# Fitting a minibinder to a relaxase surface

A surface that mixes oily side chains with charged ones poses a chemical puzzle: a binder must cover the first without stranding the second away from water. Our target, a Relaxase/Mobilisation nuclease domain-containing protein from Propionispira arboris, offers such a surface.

Target sequence: MIVSVFKVISNENNTPEILYDKIIYIMNHSATQLDYIYGVNVNPFMAYKEMIFAKKVFGKMQGNAFLHFVLSFDNEDKINFSTIMEVGKKIGYFLAYNNIVGSHQVLLAMHTGTDNVHFHFLMNTIDIKSGARIDLWKPELYAMKDRISEILQSYDLSTIRKYTLADFKTA

Starting 83-residue minibinder: MKEFLKFFSKDSMSAEDFIGEKYFKRFKKQPKVNKKMKKKIKKLIKKSARQLDSDDDKAKKVGQAVVRVIMKGDLEEVEKLIN

Predicted structure:
């Protein structure tokens, strides 16, 4: 059984300038490739412009610019990249639409240049229909991890391990 | 490698050009949108893009509201704005 780890990555400066740097980082050609990049509600190759434009239109340029998630897999020998990419896309759609609210822009990339295959997800903090800012709270993060585990189980993948206080500090 | 970098260069596109490229195409494909309406919608995009970048808070809020309607793509709502 593959053990998956889902983390929220903390950023000391969560600004539009840092969002741009994160997009460049996750789309780095040394870590990913075109087939492993996907956008929900966003063109990946215009992601910064589209995310910033959405904020501007709703007057939400201030505040946290993005949410950054990482999903890591611990099974390099038995992971079919096509299947993992399909899993990443389903999780991207879940992040963008969640059970309760809205339409968020999510850029995702599968990184395969390390021993552990992992996804980076960059999510705009605003709903592009309403302009409402998402606010992650401890109960919402638990619910998110439960739903992601359900997606993983549907592909016969292991669920997300329960996080610790250290996982929150890195978020 | 260089192919990824050329896509990022479009981040400098003006608000008017971005709205036109991204959202105007949706309207001109609709059979109810005649030549006169296309001209009025282009005018609306130009004005609202200028307002979006205005230093005047009142003008900026109007531009934001108009651009949100354009982004929705609902022709009936756009017709109310151009008539």
């Amino acid at each position: 059984m593959i053990v998956s780890v889902f983390k929220v990555i903390s950023n000391e400066n969560n600004t539009p300038e840092i969002l741009y740097d994160k997009i460049i980082y996750i789309m780095n050609h040394s870590a990913t490739q075109l087939d492993y990049i996907y956008g929900v509600n966003v063109n990946p190759f215009m992601a910064y412009k589209e995310m910033i434009f959405a904020k501007k239109v709703f007057g939400k340029m201030q505040g946290n610019a993005f949410l950054h998630f990482v999903l890591s897999f611990d099974n390099e020998d038995k992971i079919n990249f096509s299947t993992i990419m399909e899993v990443g896309k389903k999780i991207g759609y879940f992040l963008a639409y969640n059970n309760i609210v809205g339409s968020h822009q999510v850029l995702l990339a599968m990184h395969t240049g390390t021993d552990n295959v992992h996804f980076h997800f960059l999510m705009n903090t605003i709903d592009i229909k309403s302009g409402a800012r998402i606010d992650l709270w401890k109960p919402e993060l638990y619910a998110m991890k439960d739903r992601i585990s359900e997606i993983l189980q549907s592909y016969d993948l292991s669920t997300i391990r329960k996080y610790t206080l250290a996982d929150f500090k890195t978020a | 490698m260089k192919e990824f970098l050329k896509f990022f260069s479009k981040d400098s596109m003006s608000a008017e050009d971005f709205i036109g490229e991204k959202y105007f195409k949706r309207f001109k494909k609709q059979p109810k949108v005649n030549k006169k309406m296309k001209k009025k919608i282009k005018k609306l995009i130009k004005k609202s893009a200028r307002q979006l970048d205005s230093d005047d808070d009142k003008a900026k809020k109007v531009g934001q509201a108009v651009v949100r309607v354009i982004m929705k793509g609902d022709l009936e709502e756009v017709e109310k704005l151009i008539n």

The target's F53, V57 and F58 form a hydrophobic helical patch beside its charged K49, E50 and K56, with F45 and M46 on a neighboring loop. Every structure and outcome here comes from a prediction model, and none from the bench. Each design changes the binder and is compared with the reference, the best version so far.

## Design 1

Problem: What do F7Y and D11S in helix 1 do alongside L52R in helix 3?

Solution: They are predicted to weaken binding greatly, and the model cannot place the binder reliably. In the reference, F7 rests on target F45, and L52 on target F53, K56 and V57. Arginine may suit that oily, lysine-edged spot poorly, though its effect is not isolated.

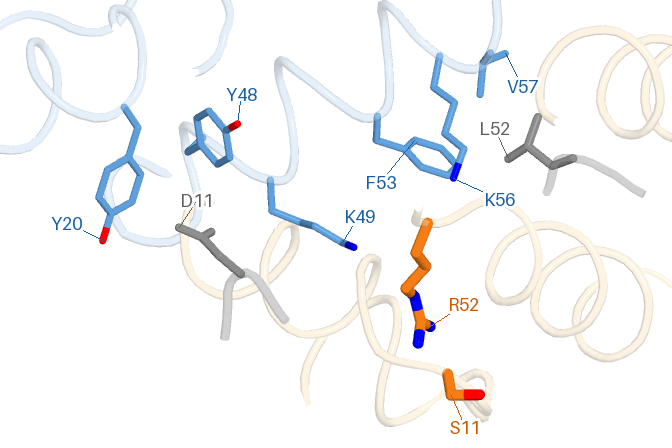
L52R and D11S overlaid on the reference pose near target K49, F53, K56 and V57, with old side chains gray, new ones orange and target residues blue. Throughout, dashed lines are the polar contacts of just the one model drawn; the text counts only contacts that most of the models share.

## Design 2

Problem: How does the binder fare with M1L, I19F, L52A and D53E?

Solution: It is far less likely to bind, by the model, with no dependable pose. Originally, M1 touches target H29, I19 and L52 meet target F53, and D53 forms a salt bridge with target K56. Resizing several neighbors of one patch may spoil the fit.

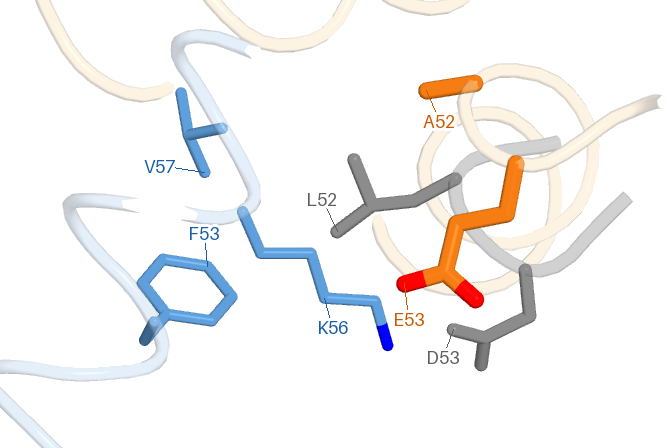
L52A and D53E on the reference pose, beside target F53, K56 and V57.

## Design 3

Problem: What follows from E3K and F8E in helix 1, K22R in helix 2 and K72R in helix 4?

Solution: Predicted affinity increases, and this becomes the reference. F8 lay against target I24 and M27. E8 instead hydrogen-bonds to the backbone of target A47, Y48 and K49 and pairs with K49's charge. R22 keeps the salt bridge to target E50 and adds packing, while positions 3 and 72 make no steady contact. The new polar bonds plausibly outweigh contacts lost at binder M1 and M13.

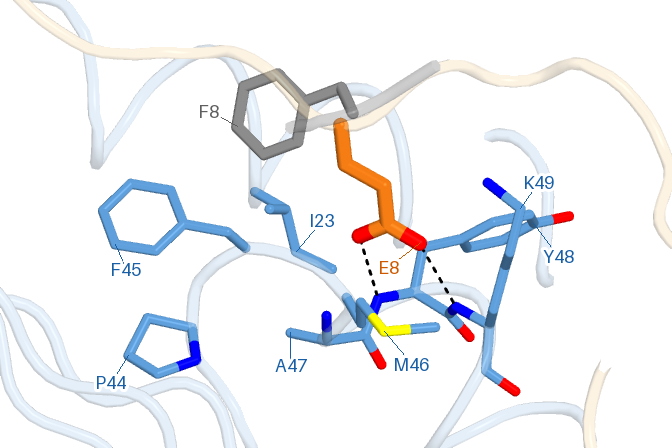
F8E beside target F45, M46, A47, Y48 and K49.

## Design 4

Problem: What is the effect of L5M and E8D, both in helix 1?

Solution: The pair is predicted to destabilize the complex. Position 5 stays off the target. D8 keeps its hydrogen bonds to the backbone of target A47 and Y48 but loses both the hydrogen bond and the salt bridge to target K49, probably because aspartate is one carbon shorter.

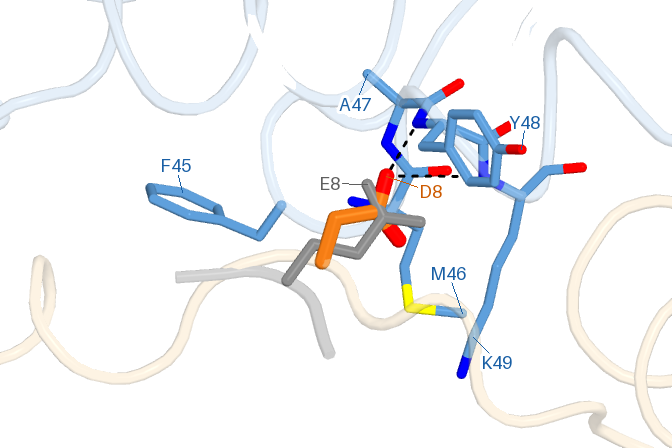
E8D beside the target stretch from F45 to K49.

## Design 5

Problem: Where do K2S, L5E and K10Y in helix 1 lead, with M71L in helix 4?

Solution: Predicted affinity decreases sharply, and the binder's placement becomes uncertain. In the reference, positions 2 and 5 have no steady partner, K10 leans on target Y20, and M71 covers target F53 and V57. Branched leucine may fit that patch less well, but the cause is unresolved.

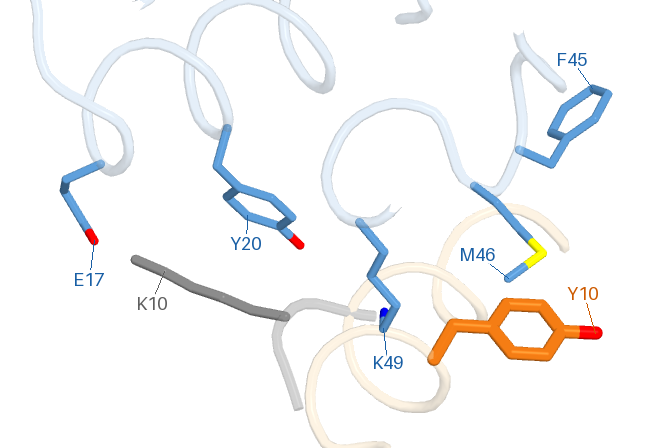
K10Y on the reference pose, near target Y20, F45 and M46.

## Design 6

Problem: What happens with F4K, L5E and K10Y, plus R68K in helix 4?

Solution: This set is predicted to weaken binding. The pose moves, K4 gives up phenylalanine's packing on target H29 and Q33, and Y10 settles on target F45 and M46. K68 still touches target V57 and F58 but lacks arginine's hydrogen bond to the V57 backbone. Either loss could matter.

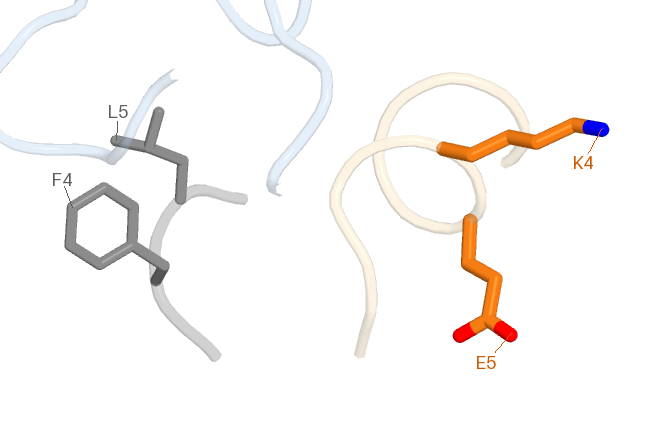
F4K and L5E, with the old binder laid onto the new pose and no target residue close enough to draw.

## Design 7

Problem: How do E8Q, I19V, D53E and R68W work together?

Solution: The model finds binding much less likely and offers no trustworthy arrangement. Neutral glutamine cannot keep E8's salt bridge to target K49, and tryptophan is unlikely to reproduce R68's bond to the backbone of target V57. The individual costs are unknown.

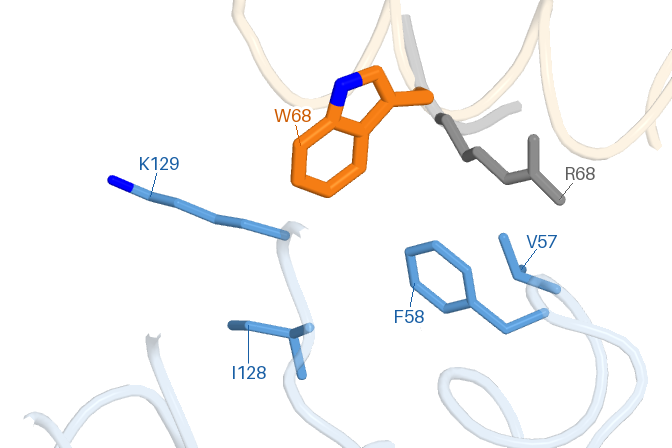
R68W on the reference pose, near target V57, F58, I128 and K129.

## Design 8

Problem: What comes of K10Y with V67F in helix 4?

Solution: They are predicted to strengthen binding, and both enter the reference. Y10 trades target Y20 for F45, while F67 puts a ring where valine met target F53 and V57. The binder shifts, gaining contacts with target N43, K49 and E50 and shedding some around the hydrophobic patch. Broader aromatic packing may help, although neither change is tested alone.

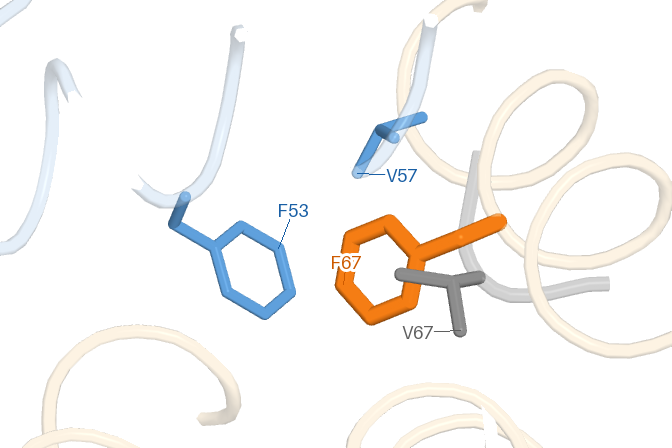
V67F beside target F53 and V57.

## Design 9

Problem: What about L52V and D53Y in helix 3, with F67Y and R68A in helix 4?

Solution: They are predicted to destabilize the complex severely, leaving no convincing pose. Tyrosine removes the charge that paired with target K56, and alanine cannot reach the backbone of target V57. A smaller residue at 52 and a hydroxyl at 67 may also disturb packing on target F53 and V57.

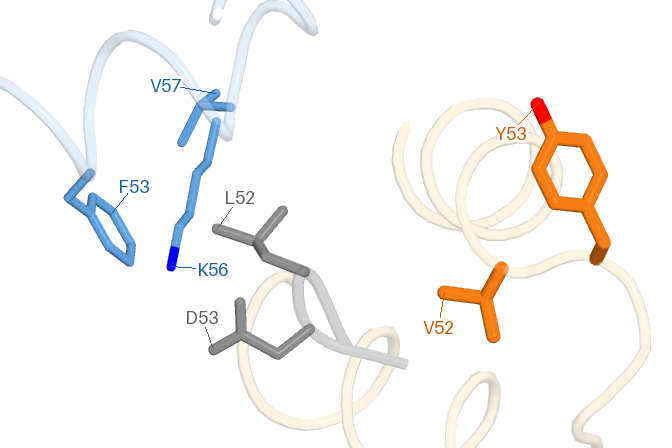
L52V and D53Y on the reference pose, beside target F53, K56 and V57.

## Design 10

Problem: What results from D11K, M71F in helix 4 and E76K in helix 5?

Solution: This version is more likely to bind, by the model, and takes over as the reference. F71 keeps methionine's contacts with target A54, V57, F58 and I128 and also reaches F53. Neither new lysine holds a steady contact, and Y10 leaves target F45. Fuller coverage of the patch is a reasonable explanation, though the charge changes could contribute.

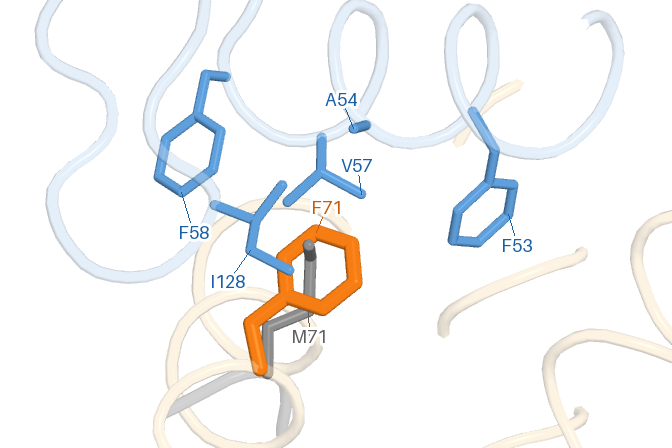
M71F among target F53, A54, V57, F58 and I128.

## Design 11

Problem: How do F18L and R26I in helix 2 combine with L52T and R68K?

Solution: Predicted affinity falls steeply. The binder moves, and none of these positions keeps a steady contact. F18 had covered target N43, M46 and E50, while L52 and R68 held the hydrophobic patch. Any relief from removing R26's positive charge near target K129 seems to be overwhelmed.

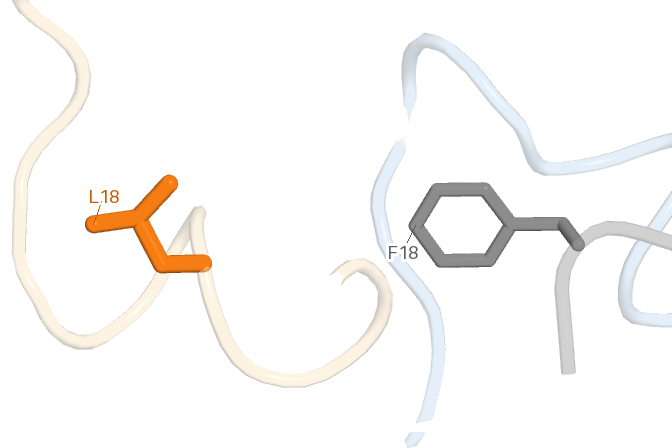
F18L, with the old binder laid onto the new pose and no target residue within drawing range.

## Design 12

Problem: What do F7M and Y10R do with R68K?

Solution: Binding is predicted to weaken greatly. M7 still rests on target F45, and R10 loses only tyrosine's glancing touch on target N43 and M46. K68 stays against target F58 without the bond to target V57's backbone, making it the likeliest suspect.

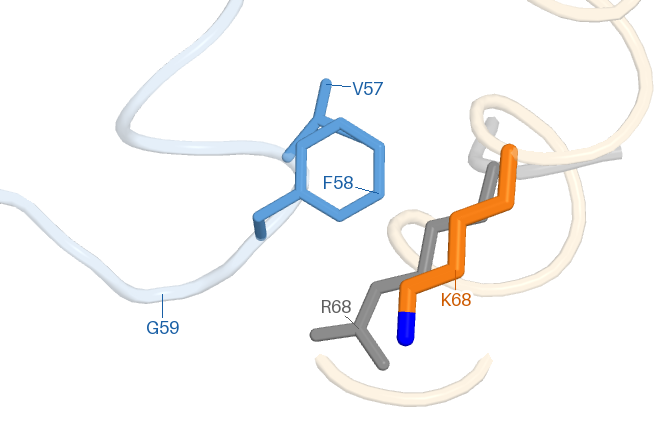
R68K near target V57, F58 and G59.

## Design 13

Problem: And if R68K is paired with F7I?

Solution: Predicted affinity again decreases sharply. I7 moves from target F45 to I24 and M27, while Y10 picks up contacts with target F45 and K49. K68 once more misses the backbone of target V57, which arginine's longer side chain may be better placed to reach.

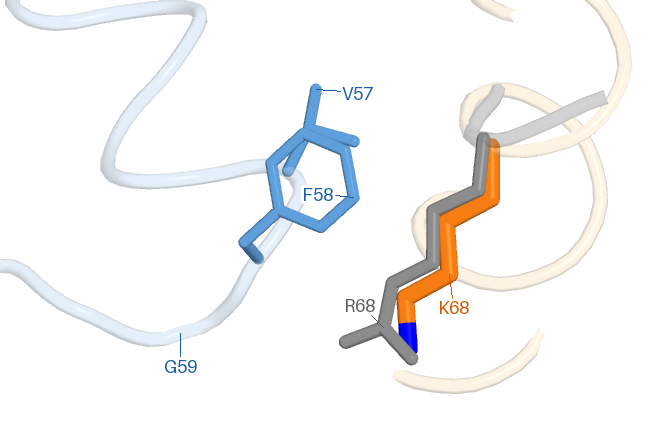
R68K beside target V57, F58 and G59.

## Design 14

Problem: What do F4K, F7I and I19V do as a group?

Solution: Predicted affinity is about the same, so the reference stays. Position 4 has no steady contact before or after, I7 keeps target F45, and the smaller V19 still meets target E50 and F53.

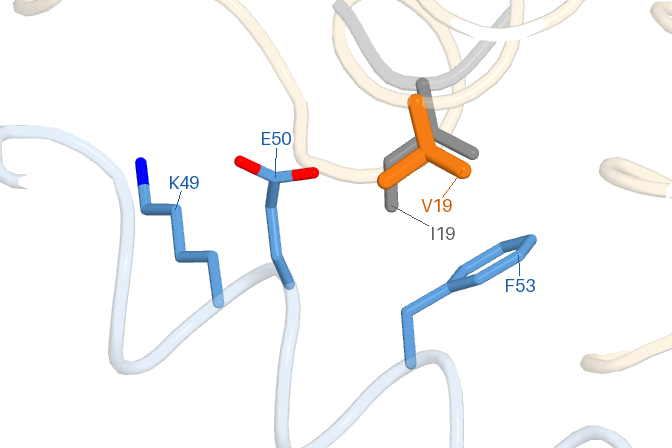
I19V near target K49, E50 and F53.

## Design 15

Problem: How do F7I and I19V fare by themselves?

Solution: They are predicted to leave binding essentially unchanged, with the same packing partners, and are not kept. F7I's tolerance here points to R68K as the main liability in design 13.

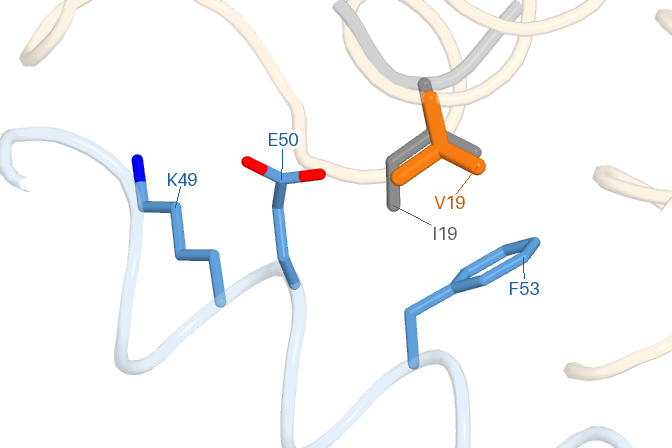
I19V beside target K49, E50 and F53.

## What this target wants

The best binder is design 10, which also carries the changes from designs 3 and 8. It has a confidently modelled interface and is predicted to bind far more strongly than the start.

Final sequence: MKKFLKFESYKSMSAEDFIGERYFKRFKKQPKVNKKMKKKIKKLIKKSARQLDSDDDKAKKVGQAVFRVIFRGDLKEVEKLIN

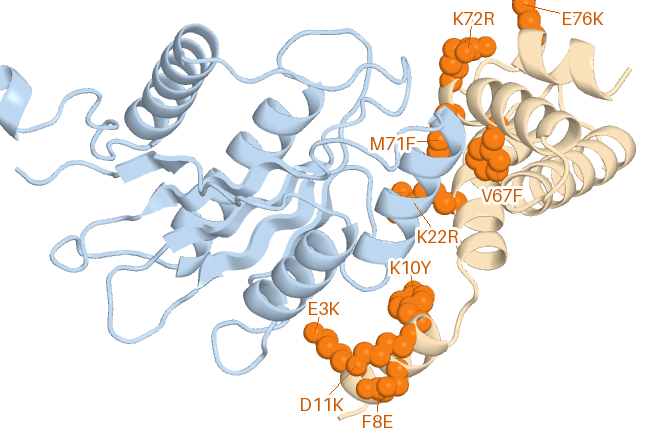
The final complex, target pale blue and binder pale orange, with side chains that differ from the start as orange spheres.

The predictions favor hydrophobic coverage of target F53 and V57, with leucine at binder position 52 and phenylalanines at 67 and 71. Binder F18 packs beside target M46, while positions 7 and 19 tolerate somewhat smaller hydrophobic side chains.

Polar partners frame this core: binder R22 pairs with target E50, binder D53 with target K56, and binder Q64 and R68 bond to the target backbone. Glutamate at binder position 8 looks useful early but makes no steady contact in the final pose.

The model argues against replacing R68, even with lysine, and against shrinking L52 or making it polar. Every design that does so is predicted to bind more weakly, though always in company with other changes.